Designing a nanobody against a TonB C-terminal domain

How can a protein grip a surface where aromatic and aliphatic side chains lie among charged groups and exposed backbone? It has to cover the greasy parts while finding partners for the polar groups it buries. That is the problem posed by this site on a TonB C-terminal domain-containing protein from Mucilaginibacter psychrotolerans.

Target sequence: MDFLRNNIKYPQGARESGIQGTVFLTFVIEPDGKLSNIKVLRGIGGGCDEEAIRIISLMPPWKPGKQFGKPVRVQFNLPIRFLLQG

Starting nanobody: QVQLVESGGGLVQAGGSLRLSCAASGATLSLFLMTWFRQAPGKEREFVAAVLVFFGGATYLPSVKGRFTISRDNAKNTVYLQMSSLKPEDTAVYYCGGIKRFRGLAADAIDYWGQGTQVTVSS

Co-folded model of the target and the binder:
Amino acid sequence: MDFLRNNIKYPQGARESGIQGTVFLTFVIEPDGKLSNIKVLRGIGGGCDEEAIRIISLMPPWKPGKQFGKPVRVQFNLPIRFLLQG
Amino acid sequence: QVQLVESGGGLVQAGGSLRLSCAASGATLSLFLMTWFRQAPGKEREFVAAVLVFFGGATYLPSVKGRFTISRDNAKNTVYLQMSSLKPEDTAVYYCGGIKRFRGLAADAIDYWGQGTQVTVSS
Repeated sequence: MDFLRNNIKYPQGARESGIQGTVFLTFVIEPDGKLSNIKVLRGIGGGCDEEAIRIISLMPPWKPGKQFGKPVRVQFNLPIRFLLQG
Repeated sequence: QVQLVESGGGLVQAGGSLRLSCAASGATLSLFLMTWFRQAPGKEREFVAAVLVFFGGATYLPSVKGRFTISRDNAKNTVYLQMSSLKPEDTAVYYCGGIKRFRGLAADAIDYWGQGTQVTVSS
């Protein structure tokens, strides 16, 4: 999660409007470690949903799950927190 | 800093059910995800299921989806794997794993391992 913490940008409009909460993304971790079918399952608006998609799209390749020694496609849900900390 | 202890393994006939437990202790607030993996003799350790520690939500190996359910008891720092409709091919040592920094679902992405619990499904 260090990548998300170091690279997430709280949208100015959301900060000014006091919008905070958790954006839930869903995506598939592909056998090659790339992400596909990235979608917002539950958003909070204010630009936060778009920022969550942006930051997850910049992440390095993920280590895929394996069965019988072969990488498999796995759908994963990822929460991304947007908290106003003074 | 995190210790994981599995229990609940055993011998069961095909079609049966079994519930595994993984008790976590130590710096458990540093965990993002708790997982179950399994390893049959001579095979690689393979992903089975995962649950997000603070938000809930489960992820499954497709071949066990619908038969296995992962869950977490927040008060006990314990993760369960409910296994039903068990098949001989589910025979393995089942390992609880903890992830501090999520990098994927491969075995080498796991930061902490338990000692494992044997599950044997007879035909």

Numbering runs sequentially along each chain, without an antibody numbering scheme. All structures and outcomes here are computed, and no affinity is measured.

At the start, the binder's CDR1 and CDR2 meet a target strand around F76 and P79, CDR3 lies along target W62 and K63, and the framework reaches target K66 and Q67. Each mutation is in the binder, and each variant is compared with the working design, the best so far.

What does A106→T do in CDR3? Result: predicted binding is reduced. Alanine rests against target K63, whereas the threonine variant cannot be placed reliably. A branched side chain may be too bulky here.

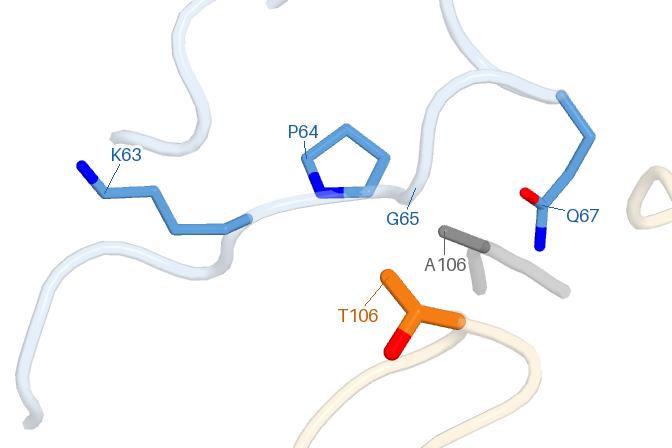
A106→T near target K63 and P64, with the old side chain gray, the new one orange and target residues blue. Throughout, dashed lines are the polar contacts of just the one model drawn; the description keeps to bonds found in a majority of the models.

How does L33→Y fare in CDR1? Result: the variant is predicted to bind more weakly. Leucine makes a nonpolar contact with target F76, and with tyrosine the binding geometry becomes uncertain. The rigid ring may fit this spot less well.

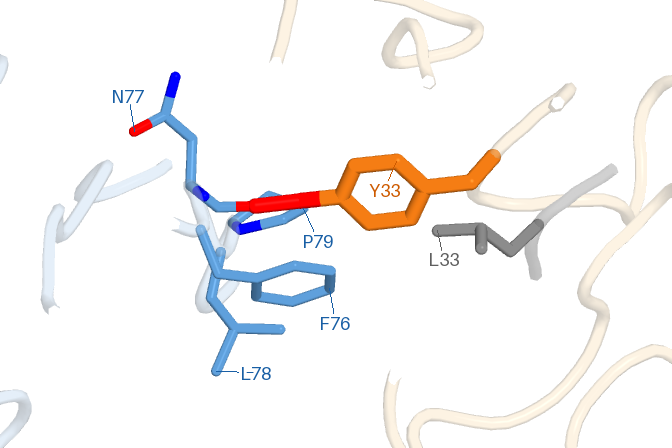
L33→Y near target F76 and L78.

What follows from F102→N in CDR3? Result: predicted binding is reduced. Phenylalanine touches target W62 and F76, while asparagine yields no dependable pose. A small amide is probably a poor substitute for a ring between these aromatics.

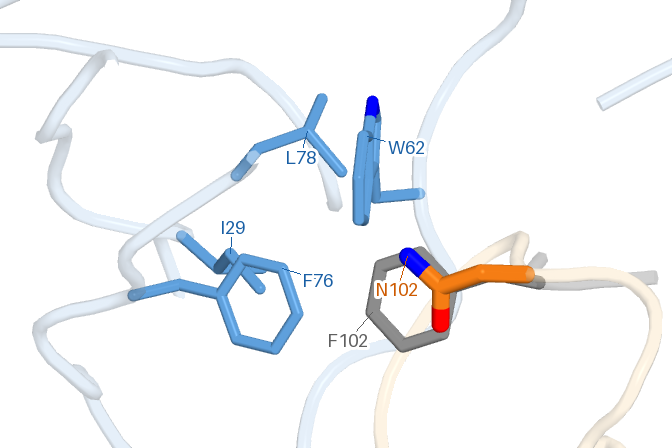
F102→N near target W62 and F76.

And G104→L, in the same loop? Result: the nanobody is predicted to bind more weakly. Glycine only grazes target W62 and K63, and the leucine variant has no clear placement. Leucine may be too long, though the contacts do not settle this.

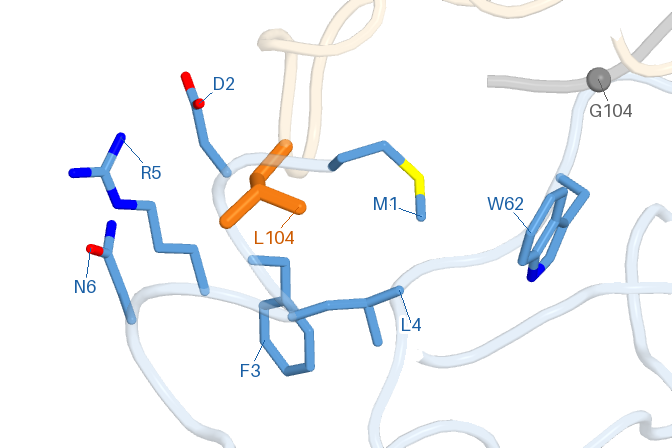
G104→L overlaid on the earlier pose, near target M1, F3 and W62.

What happens with A58→T in CDR2? Result: predicted binding is greatly improved, and this variant becomes the working design. Alanine has no consistent partner, but T58 forms a backbone-to-backbone hydrogen bond with target N77. Threonine favors extended conformations, so it may help CDR2 line up with the target strand.

The pose also shifts. Binder F47 gains target G65, and binder L52 trades target P79 for M1 and F76. Binder F32 and L33 leave target L78 and F76, respectively.

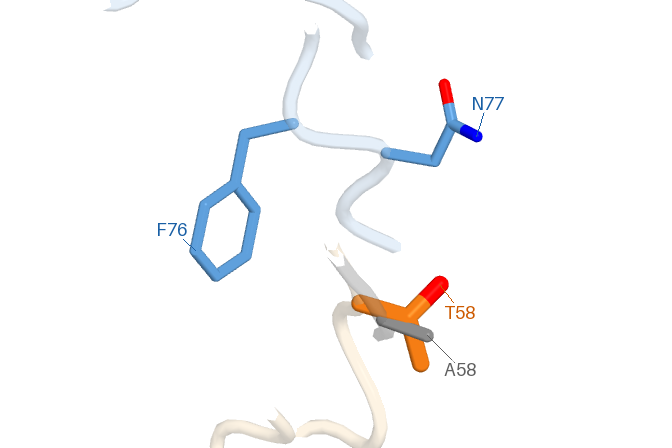
A58→T near target F76 and N77, with the old binder overlaid on the new pose.

With T58 in place, what does F55→L do in CDR2? Result: predicted binding is reduced. Phenylalanine now spans target L4, I8 and L78, while leucine keeps only L78. The broad ring seems better able to bridge this hydrophobic patch.

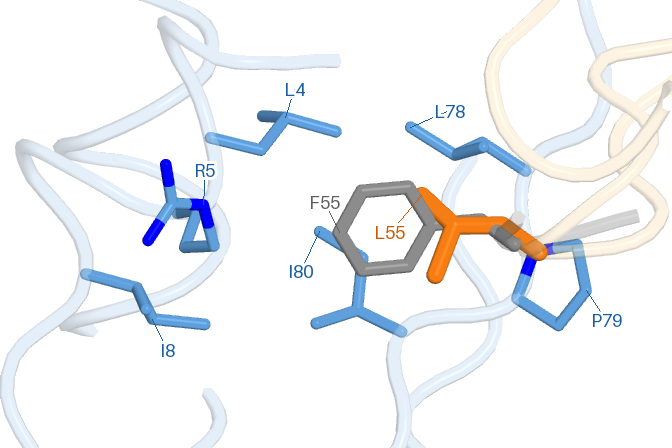
F55→L near target L4, I8 and L78.

How does L105→G turn out in CDR3? Result: the variant is predicted to bind much more weakly. Leucine lies against target W62, and its backbone hydrogen-bonds to that of target K63. Glycine leaves the pose unresolved, plausibly because it removes the nonpolar contact and loosens the loop.

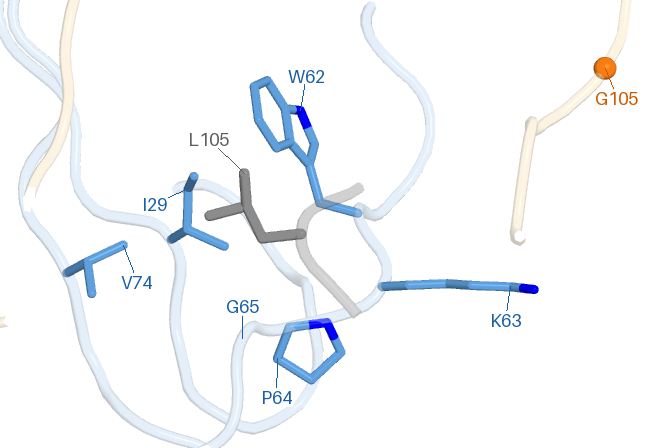
L105→G overlaid on the earlier pose, near target W62 and K63.

What about L105→D? Result: predicted binding is sharply reduced. The binder adopts a different pose, in which aspartate holds neither target W62 nor K63 and finds no other steady partner. Together with glycine, this suggests that the position needs hydrophobic bulk.

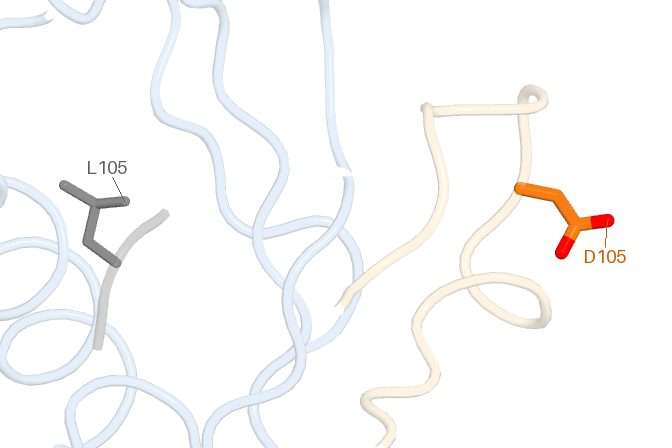
L105→D with the old binder overlaid on the new pose and no target residue close enough to draw.

What is the effect of F102→Y? Result: predicted binding is essentially unchanged, and the working design stays. In the shifted pose phenylalanine touches target M59 and W62, whereas tyrosine keeps no regular contact. Those contacts appear dispensable.

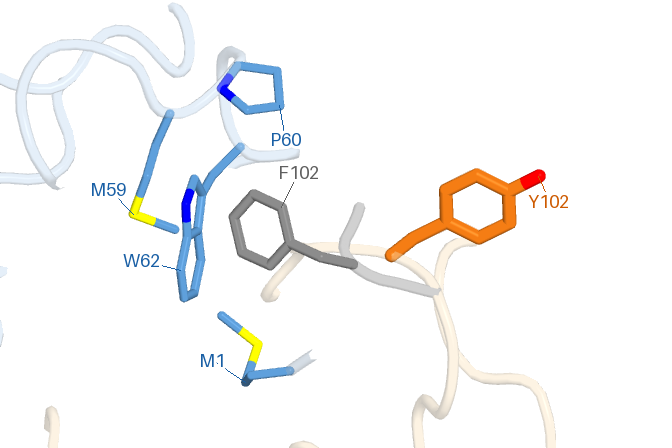
F102→Y near target M59 and W62.

Where does F32→K in CDR1 lead? Result: the variant is predicted to bind more weakly. Phenylalanine just brushes target M1, while lysine reaches target D2 and forms a salt bridge. The new contact does not explain the decline, although exposed ion pairs often gain little because water already solvates both charges.

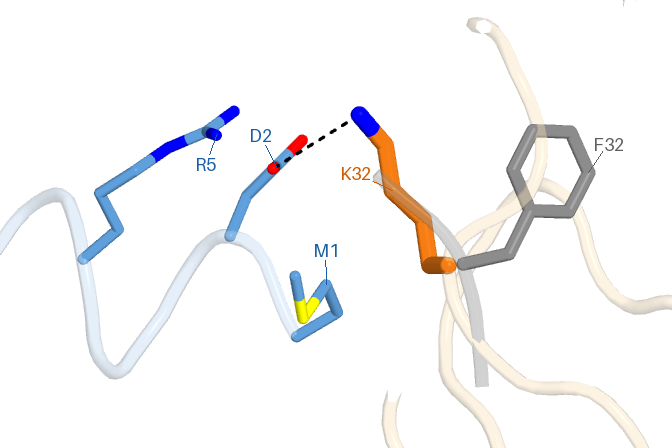
F32→K near target M1 and D2.

What does G57→L do in CDR2? Result: predicted binding is greatly reduced. Glycine skims the target strand from F76 to P79, and with leucine no trustworthy pose emerges. There may be no room for a side chain.

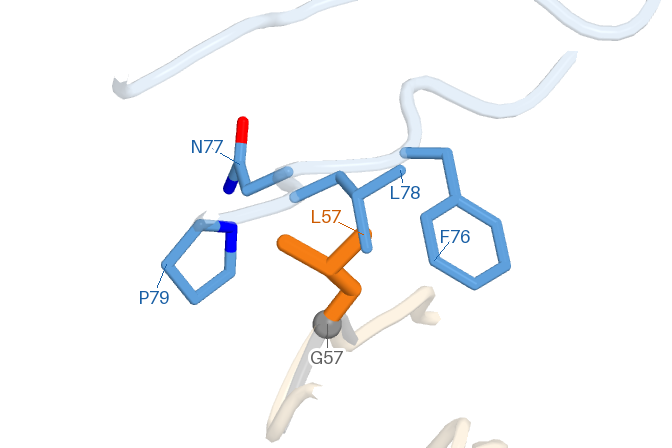
G57→L overlaid on the earlier pose, near target F76 to P79.

And G57→F? Result: this variant is also predicted to bind much more weakly. Glycine's light contact with the strand again gives way to an uncertain placement. An aromatic ring could in principle pair with target F76, but crowding probably prevails.

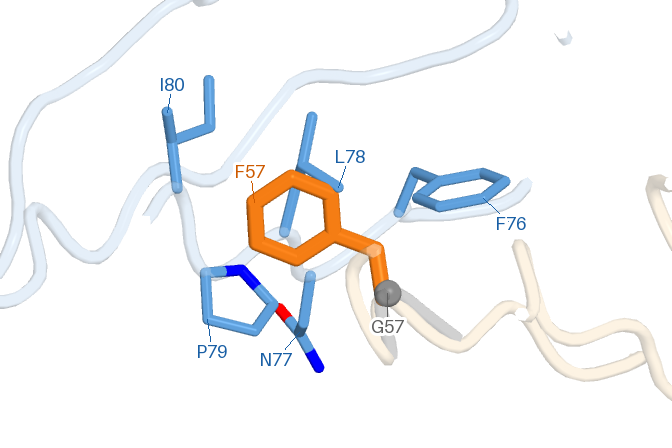
G57→F overlaid on the earlier pose, near target F76 to I80.

How does A106→Y compare? Result: predicted binding is strongly reduced. Alanine still sits against target K63, and the tyrosine variant cannot be positioned with confidence. Like the threonine result, this points to a tight space.

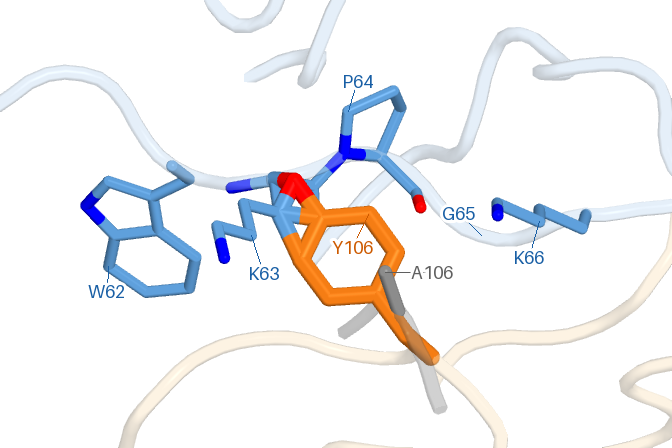
A106→Y near target W62, K63 and P64.

What comes of F102→H? Result: the variant is predicted to bind more tightly and becomes the working design, carrying T58 and H102. Histidine gives up phenylalanine's contacts with target M59 and W62 and makes no stable ones of its own, while binder R103 gains target P60. The benefit may be indirect, with a compact polar ring letting the loop settle, but the contacts leave this open.

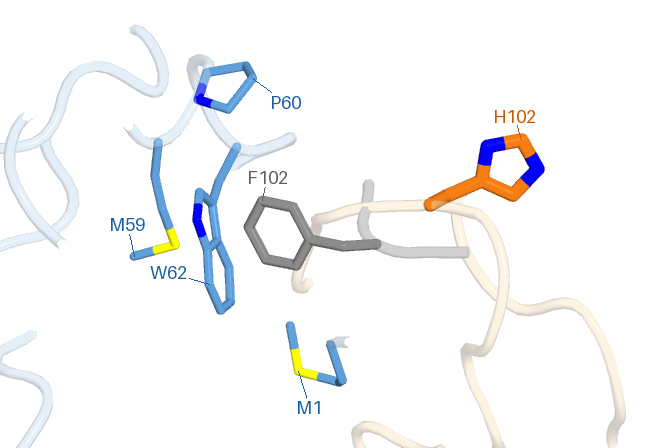
F102→H near target M1, M59 and W62.

What does F55→L do on this background? Result: predicted binding is again reduced. Phenylalanine covers target L4, R5 and L78, whereas leucine touches M1 and L78, and neighboring binder F54 loses target R5. On both backgrounds leucine lets go of target L4, suggesting that the ring's reach matters.

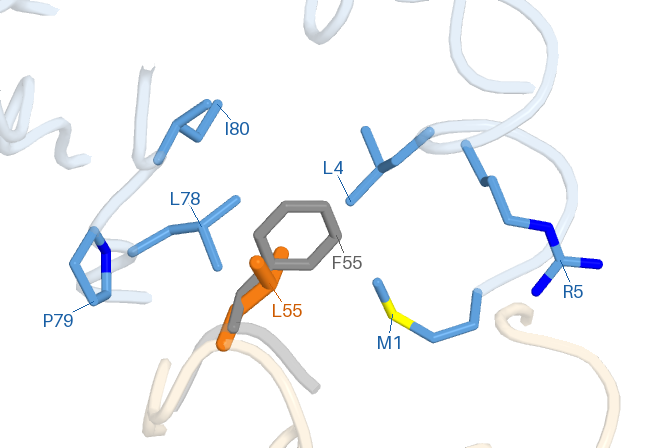
F55→L near target M1, L4, R5 and L78.

How does G57→D fare? Result: the nanobody is predicted to bind far more weakly. Glycine's close approach to target F76 through P79 is replaced by an ill-defined pose. Aliphatic, aromatic and acidic replacements all do badly, which suggests a need for glycine's small size or backbone freedom.

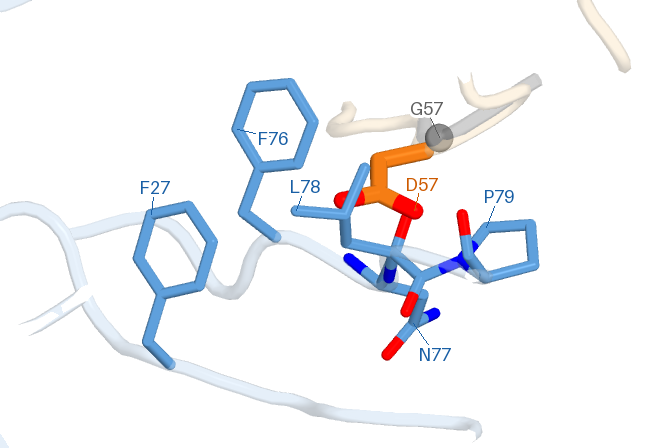
G57→D overlaid on the earlier pose, near target F76 to P79.

What happens with T59→Y in CDR2? Result: predicted binding is greatly reduced. Threonine hydrogen-bonds to the backbone of target Q75 and nestles against target F76, while tyrosine gives no reliable arrangement. Its long ring probably cannot do both jobs so near the strand.

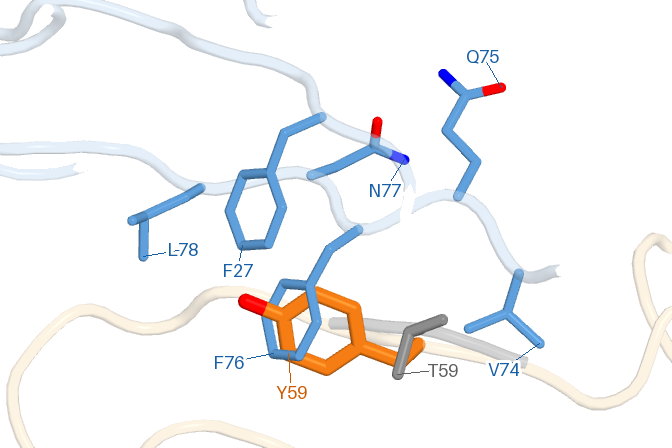
T59→Y overlaid on the earlier pose, near target Q75 and F76.

What does R103→S change in CDR3? Result: predicted binding is about the same, so arginine stays. Serine loses target M1 and P60 but keeps W62 and the backbone hydrogen bond with K63, while binder A109 gains target K63. The backbone seems to matter more here than the charge.

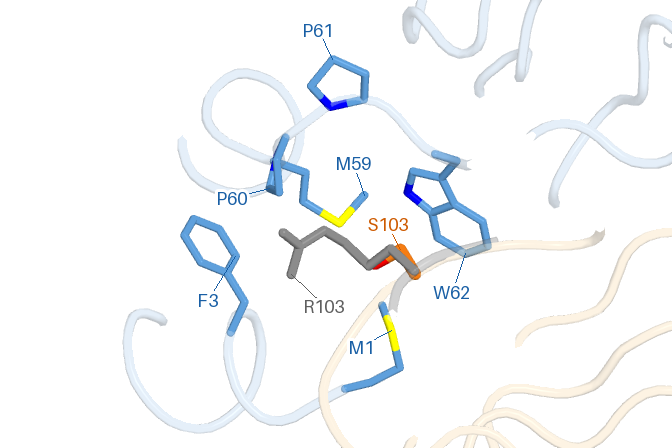
R103→S near target M1, P60 and W62.

And what of G104→T? Result: predicted binding is improved, and this becomes the working design. Like glycine, threonine only grazes target W62 and K63. The gains are elsewhere: binder F55 contacts target M1, binder H102 hydrogen-bonds to the M1 backbone, and framework K65 hydrogen-bonds to target Q75. Threonine may steady the loop without leucine's length, although leucine was tested on a different background.

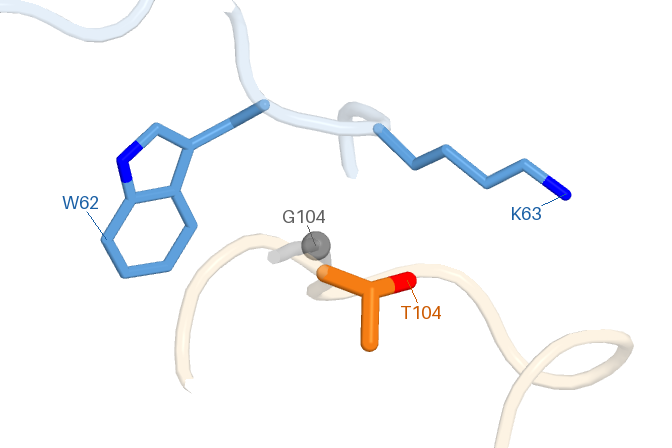
G104→T near target W62 and K63.

The best design overall carries A58→T + F102→H + G104→T. It is predicted to bind much more tightly than the starting nanobody, and its interface is modelled with confidence.

Final nanobody: QVQLVESGGGLVQAGGSLRLSCAASGATLSLFLMTWFRQAPGKEREFVAAVLVFFGGTTYLPSVKGRFTISRDNAKNTVYLQMSSLKPEDTAVYYCGGIKRHRTLAADAIDYWGQGTQVTVSS

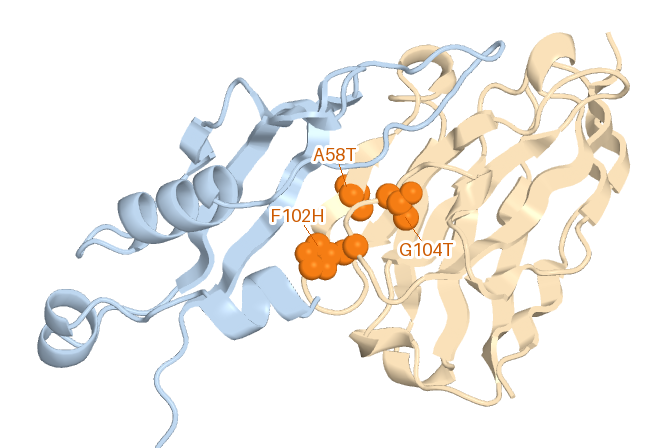
The final complex, with the target pale blue, the binder pale orange and the side chains that differ from the start as orange spheres.

So what does this target want from a binder? The predictions favor backbone pairing in two places. Along the target strand at Q75 to N77, they favor threonines at binder positions 58 and 59, preceded by glycine at 57. At target K63, they favor backbone hydrogen bonds from binder 103 and 105, with a hydrophobic leucine at 105 against target W62 and a small alanine at 106. Histidine is preferred at binder 102 and threonine at 104, while 103 accepts arginine or serine.

The predictions also favor phenylalanine at binder 55, covering target M1, L4, R5, I8 and L78. Binder L33, L52 and F54 add contacts, as does the framework along target G65 to Q67, though their separate contributions are less clear.

The changes to avoid in the binder are a side chain at 57, extra bulk at 33, 59 or 106, and loss of hydrophobic surface at 55 or 105. Asparagine at 102 and leucine at 104 are disfavored in the starting pose, and lysine at 32 shows that a new salt bridge need not improve predicted binding.